# Mutating a nanobody against an ABM domain protein

The target is an ABM domain-containing protein from Hyphomicrobiales, possibly one domain of a longer chain. The binding site combines a helical surface with neighbouring strands and loops, and the nanobody engages it mainly through CDR3.

Target sequence: MFIAMNRFKVVKGEEAAFETVWSSRKTRLDEMNGFIAFRLLKGPEKEDHTLYSSHTTWASKEDFTAWTKSDQFRESHRNAGQPRATPMYLGHPEFEGFETVLSEANPHLPRQAAE

Starting nanobody: EVQLVESGGGLVQAGDSLRLSCTASGRLSSNFAMAWFRQAPGKEREFVSVINRSSGSTDYADSVRGRFSISADSAKNTVYLQMNSLKPEDTAVYYCAVLDYDYGGYIKLRTVYDHWGQGTQVTVSS

Here is the predicted structure of the unmutated complex.
């Protein structure tokens, strides 16, 4: 299992606008082999920003890599809208990829639905 | 046709400096970001640096941060990579690439780039 995170330092006051961009985006992730789940995560507030991360879970790193080469990837980013005159986030977003080396689930719960 | 042209490579000694340039022409001159990647013998092409053409924001691989500097001349559709304090480990073919759209942090992944220059060789002898 591979987890990809794309972290954004969202400018204070732009949180709702930033979340709206993501909630209205057509990602086409559900068309991709090995795609498991997407989450947009709201993290801690800092002096000049609120930390956010996109979080995608994949069956393998190879499945994630295939997505970055796909038309679905390019089209979803092309259709994200025009650049704003004032950016919603500071600096460049940071990417981190993680291979799962240990996994543990609660055996007493039903399997989680896609949510 | 090839519309990205790198130049400025060469053979230098450790500790020397070089300045690479990359000029985009035709439809590639209108781009969101320009990046440098490098490929050492027997290794995969790896991210070096990127500049957002509209905001001027820059980023660097950790291995070059503090030594390399990327800049742009928008009048000439040209980006430069100033490489200071060169090490033998910097020996590689350096490639220029462009992006048309904002890919967030994925701009460091070679797989999102469709348009590459031919590359310029940088060799740093010890």
């Amino acid at each position: 299992m591979f987890i990809a995170m794309n972290r954004f330092k969202v400018v204070k006051g732009e949180e709702a606008a930033f979340e709206t961009v993501w909630s209205s985006r057509k990602t086409r992730l559900d068309e991709m082999n090995g795609f498991i789940a997407f989450r947009l995560l709201k993290g801690p507030e800092k002096e000049d920003h609120t930390l956010y991360s996109s979080h995608t879970t994949w069956a393998s790193k190879e499945d994630f890599t295939a997505w970055t080469k796909s038309d679905q990837f390019r089209e979803s980013h092309r259709n994200a809208g025009q650049p704003r005159a004032t950016p919603m986030y500071l600096g460049h977003p940071e990417f981190e990829g993680f291979e799962t080396v240990l996994s543990e689930a609660n055996p007493h719960l039903p399997r989680q639905a896609a949510e | 046709e090839v519309q990205l042209v790198e130049s400025g490579g060469g053979l230098v000694q450790a500790g020397d400096s070089l300045r690479l340039s990359c000029t985009a022409s035709g439809r590639l001159s209108s781009n969101f970001a320009m990046a440098w990647f490098r490929q050492a013998p027997g290794k995969e092409r790896e991210f070096v640096s990127v500049i957002n053409r509209s905001s001027g924001s820059t980023d660097y691989a950790d291995s070059v941060r503090g030594r390399f500097s990327i800049s742009a001349d928008s009048a000439k559709n040209t980006v430069y990579l100033q490489m200071n304090s060169l090490k033998p480990e910097d020996t590689a073919v350096y490639y220029c690439a462009v992006l048309d759209y904002d890919y967030g942090g994925y701009i460091k992944l070679r797989t999102v780039y469709d348009h590459w220059g031919q590359g310029t060789q940088v060799t740093v002898s010890s």

All structures and binding effects here are computed and still need testing at the bench. Numbering runs sequentially along each chain, without an antibody scheme. Every mutation is in the nanobody, and each variant is built on and compared with the running best, initially the starting sequence.

## CDR3 and its neighbouring loops

With A33→L, Y101→I, G104→W and T111→S together, predicted affinity rises. G104 only grazed the target, whereas W104 lies against target H92, plausibly adding buried surface. I101 trades the tyrosine's hold on target R78 for packing on H77. S111 keeps the hydrogen bond to target T68 but drops those threonine contacts that reached K69 and R74, and position 33 in CDR1 has no lasting contact. No single mutation can be credited, and all four carry forward.

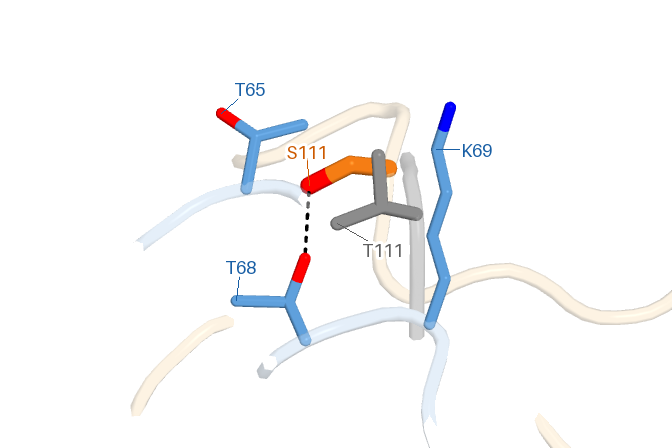
T111→S beside target T65, T68 and K69, with the old side chain gray, the new one orange and target residues blue. Each close-up shows one of several predicted models, with close polar atoms joined by dashes; a bond that most other predictions lack is treated as absent in the text.

S57→F with G105→V is expected to hurt. F57 in CDR2 gains packing on target H92, and V105 meets H77. However, the backbone hydrogen bond from position 105 to target N6 disappears, the pose shifts, and Y106 leaves target F64. Glycine may be what lets the loop sit close to the strand.

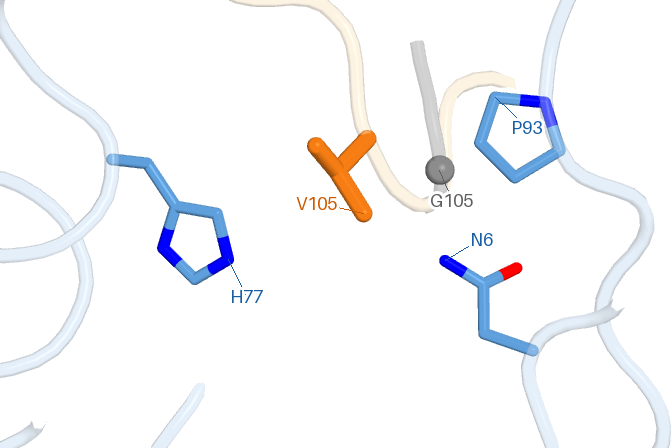
G105→V with target N6, H77 and P93.

## The helical face

Computed binding drops sharply with I101→L, S111→G, V112→I and D114→T. No reliable pose emerges, so only the old contacts offer clues. Glycine lacks the hydroxyl that bonds to target T68, and threonine lacks the charge that pairs with target R74.

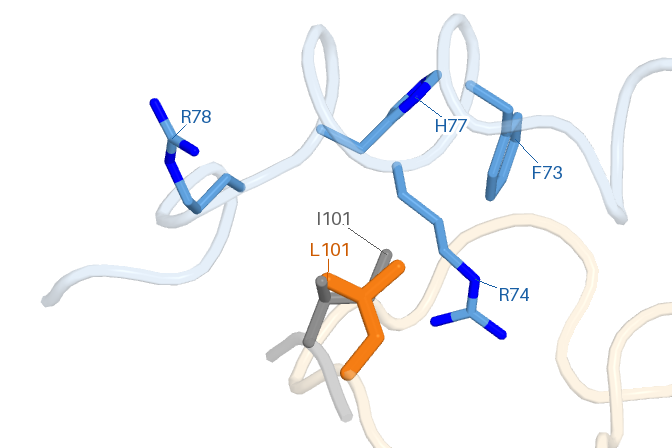
I101→L with target F73, R74, H77 and R78.

L109→W plus S111→L is predicted to be strongly deleterious, and the complex cannot be modelled with confidence. L109 rested on target F64 and F95, where tryptophan may be too bulky. Leucine at 111 cannot supply serine's hydrogen bond to target T68.

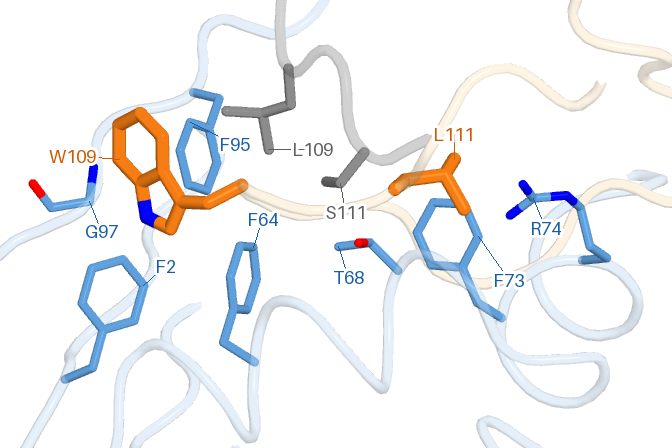
L109→W and S111→L overlaid on the earlier pose, near target F64, T68 and F95.

Predicted affinity falls steeply for L109→E, V112→P, Y113→R and D114→E, leaving no dependable pose. A charge replaces the leucine facing target F64 and F95, while proline constrains the backbone where V112 touched target T68 and F73. Y113 had no steady contact, and any effect of lengthening the acid opposite target R74 is masked.

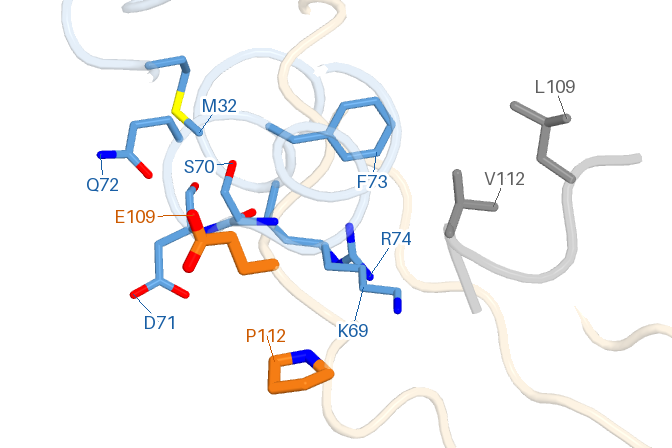
L109→E and V112→P overlaid on the earlier pose, near target K69, F73 and R74.

Pairing S111→F with D114→Q is expected to hurt badly. The placement is uncertain, but the pair removes two polar anchors: the hydroxyl bonding to target T68 and the charge opposite target R74. Glutamine can hydrogen-bond, but cannot form a salt bridge.

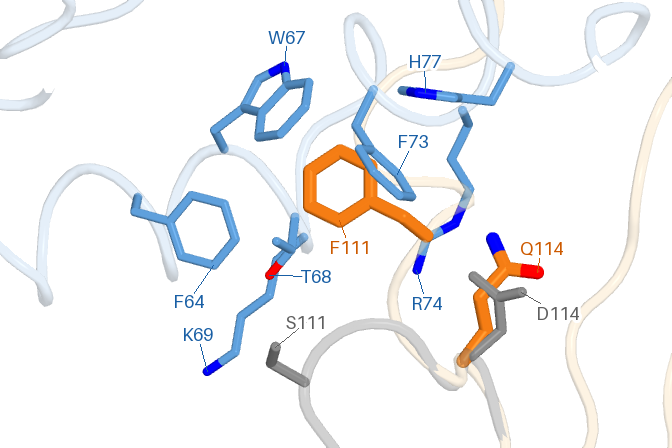
S111→F and D114→Q overlaid on the earlier pose, near target T68, K69 and R74.

For I101→A, W104→G, S111→D and V112→D, computed binding goes far down, with no trustworthy pose. The first two strip away side chains that covered target H77 and H92. The others put adjacent acids by target T68 and F73, where burying charge is probably costly.

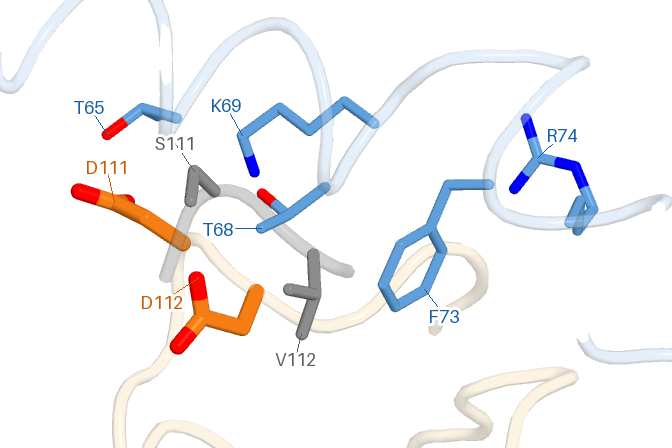
S111→D and V112→D with target T68, K69 and F73.

N31→S with D114→E is predicted to be beneficial. Position 31 in CDR1 has no steady contact either way, while the longer E114 keeps the salt bridge to target R74 and also packs against it.

Other CDR3 contacts rearrange. D102 now engages target G81 and H92, and W104 leaves H92 for a pocket formed by target F8, W22, R25, H77, A80 and P93. The glutamate's extra reach may allow this, though it is not tested alone. This variant becomes the running best.

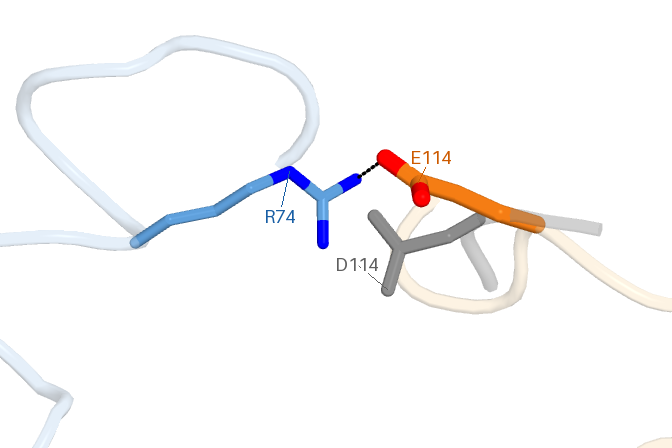
D114→E opposite target R74.

## The CDR2 margin

Predicted affinity decreases with N52→Q and S54→G. Neither nanobody position has a steady target contact before or after. Elsewhere, D102 loses target H92, and I101 moves from target R78 to F73 and H77. The effect seems indirect, and the contacts do not show how it arises.

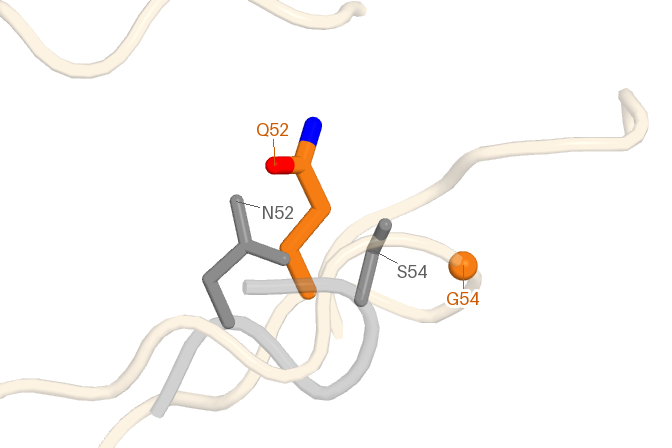
N52→Q and S54→G, with no target residue close enough to draw.

## The middle of CDR3 and the helix beside it

Combining D102→K, W104→Y, G105→L and S111→N makes predicted affinity fall sharply, and no credible pose remains. The mutations reverse the charge beside target H92, shrink the ring in the pocket, add bulk by target N6 and alter the partner of target T68. Any of these could contribute.

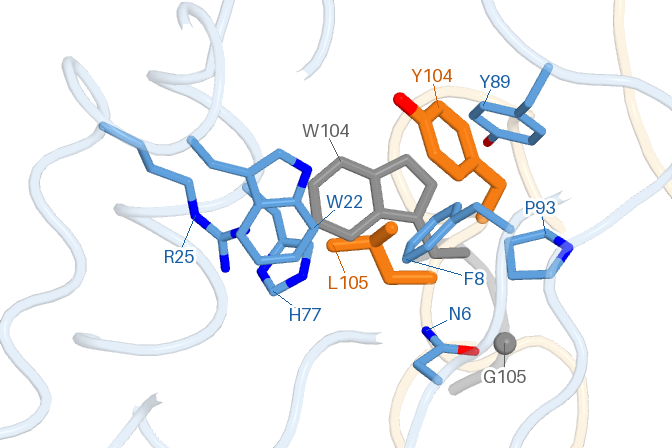
W104→Y and G105→L with target N6, F8, W22 and Y89.

Y106→W with V112→L is expected to hurt greatly, giving no reliable complex. Y106 nestled among target N6, F64, W67, F73, H77 and F95, and V112 touched F73. Both replacements stay hydrophobic but grow, which suggests there is little spare room.

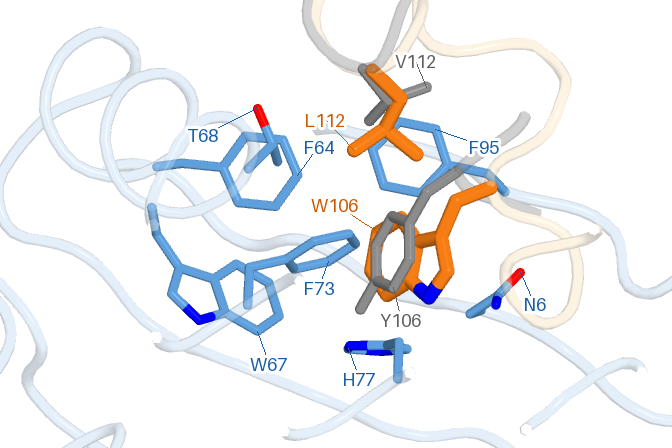
Y106→W and V112→L with target F64, W67, F73 and F95.

The set I101→Q, Y106→W, I107→S and S111→N is predicted to be highly deleterious, with the pose unresolved. Polar side chains replace the isoleucines lying on target R78 and H92, and the hydroxyl facing target T68 becomes an amide. Tryptophan at 106 is again a suspect, though never isolated.

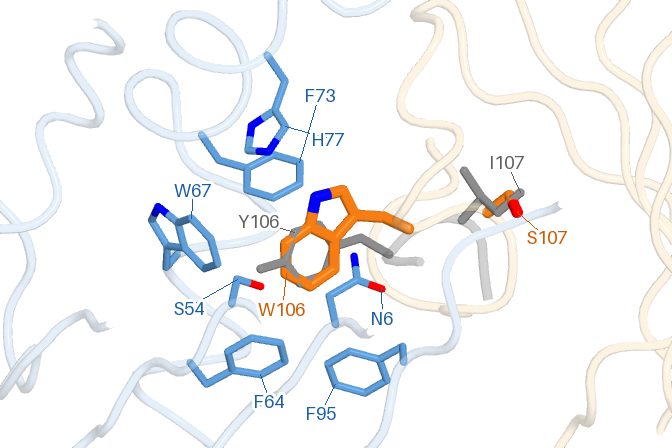
Y106→W and I107→S with target N6, F64, W67 and F73.

Computed binding goes down heavily with D102→A and W104→L. A102 still touches target G81, but loses the hydrogen bonds to G81 and H92. W104 filled the pocket and hydrogen-bonded to target Y89 and the A80 backbone, whereas L104 merely packs on those two residues. Hydrophobicity alone seems a poor substitute for these interactions.

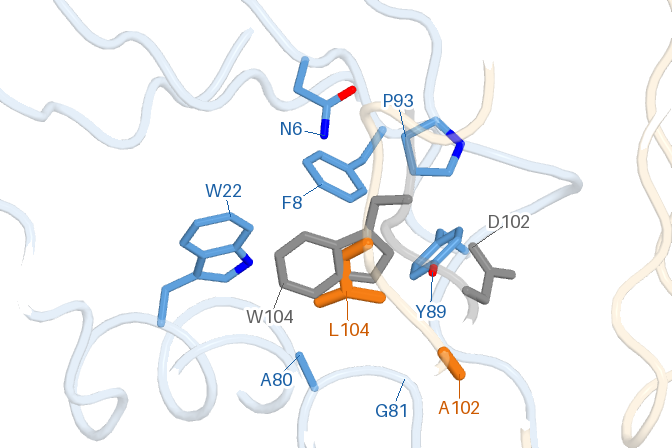
D102→A and W104→L with target F8, W22, A80, G81 and Y89.

With I101→Y and R110→S, predicted affinity increases. The restored tyrosine packs on target R78, as isoleucine did, and position 110 has no stable contact in either form. The contacts therefore leave the gain unexplained, although an aromatic ring generally suits arginine's flat, charged end. Both mutations join the running best.

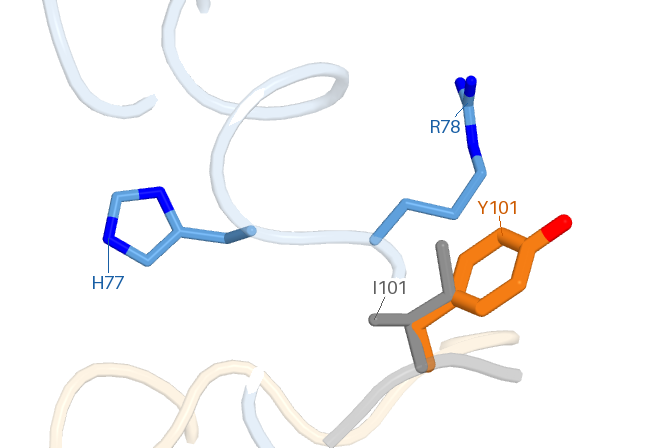
I101→Y with target H77 and R78.

W104→R plus I107→K is expected to hurt severely. R104 gives up the tryptophan's pocket contacts and sits near target R25, where like charges probably repel. K107 swaps packing on target H92 for a hydrogen bond, while D102 loses its bonds to target G81 and H92.

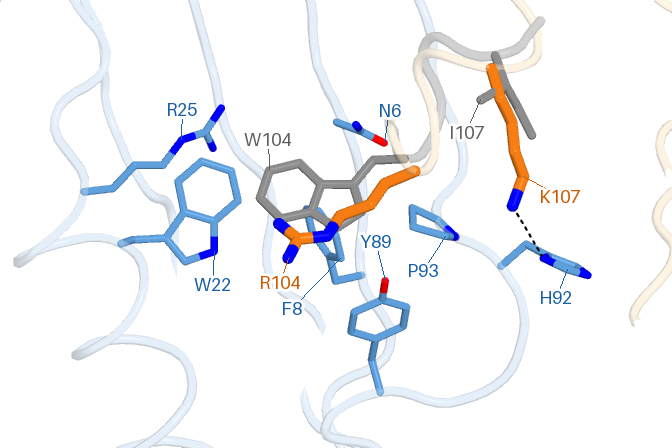
W104→R and I107→K with target W22, R25 and H92.

Predicted affinity falls a long way with W104→G and S111→E. Glycine vacates the pocket and only brushes target P93. E111 touches target T65 in place of T68 and K69, and D102 comes away from target G81. The tryptophan may help hold the neighbouring loop in position.

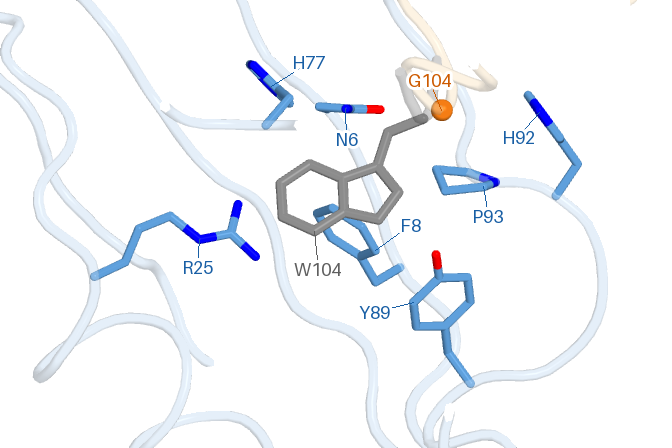
W104→G with target F8, R25, Y89 and P93.

W104→I and V112→L together are predicted to be very deleterious, and the binding pose is uncertain. Isoleucine offers neither the broad ring nor the hydrogen-bonding NH that suited the pocket. Leucine again enlarges position 112, where valine touched target F73 and made a backbone hydrogen bond to R74.

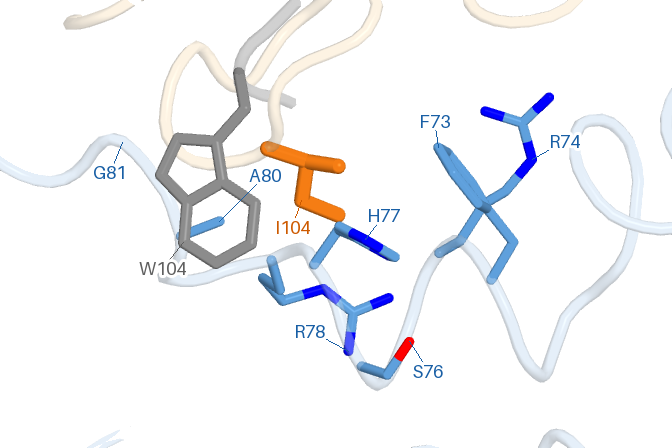
W104→I overlaid on the earlier pose, near target H77, R78, A80 and G81.

Under Y101→V, D102→L, Y103→I and S111→G, computed binding goes down steeply. V101 moves from target R78 to R74, and L102 touches target G81 without the aspartate's hydrogen bonds. I103 keeps target F73 and H77 but loses R74, while G111 scarcely reaches target T68 or K69. The unmutated W104 also pulls away from target F8, W22 and R25, suggesting that its seating depends on its neighbours.

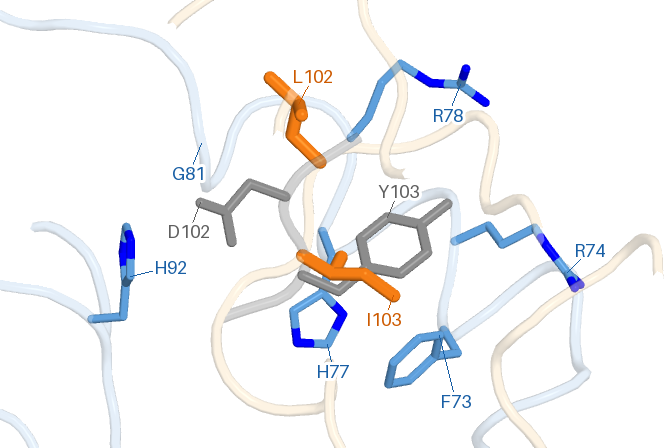
D102→L and Y103→I with target F73, R74, H77, G81 and H92.

## The whole interface

The best design overall is the variant that adds I101→Y and R110→S. Relative to the start it carries N31→S, A33→L, G104→W, R110→S, T111→S and D114→E. Its predicted affinity is much higher, and its interface is modelled with confidence.

Final nanobody: EVQLVESGGGLVQAGDSLRLSCTASGRLSSSFLMAWFRQAPGKEREFVSVINRSSGSTDYADSVRGRFSISADSAKNTVYLQMNSLKPEDTAVYYCAVLDYDYWGYIKLSSVYEHWGQGTQVTVSS

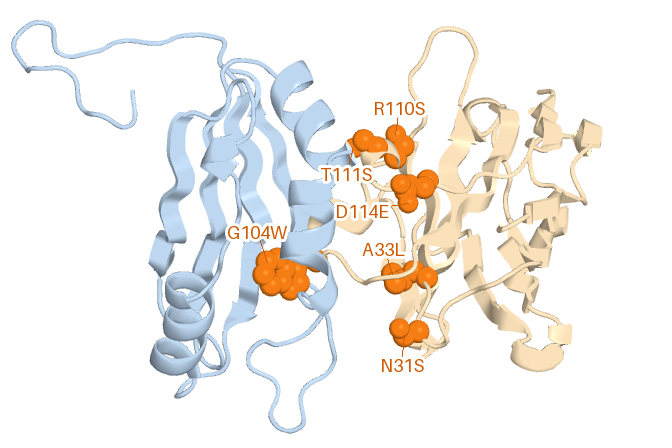
The final complex, with the target pale blue, the nanobody pale orange and side chains that differ from the start as orange spheres.

The predictions favor a CDR3 built around two aromatic anchors. W104 fills the pocket by target F8, W22 and R25, and Y106 sits among target F64, W67, F73 and F95, with G105 between them bonding to target N6. Around these, Y101 covers target R78, Y103 meets F73, R74 and H77, and the aliphatic I107, L109 and V112 rest on H92, F64/F95 and F73 respectively.

The favored polar partners are D102 for target G81 and H92, K108 for target E94, a small hydroxyl at 111 for target T68, and an acid at 114, glutamate in the best design, for target R74.

Since the mutations come in groups, these preferences are inferences. The predictions argue against replacing W104, especially with a positive charge near target R25, against adding bulk at 105, 106, 109 or 112, and against giving up the hydroxyl at 111 or the acids at 102 and 114.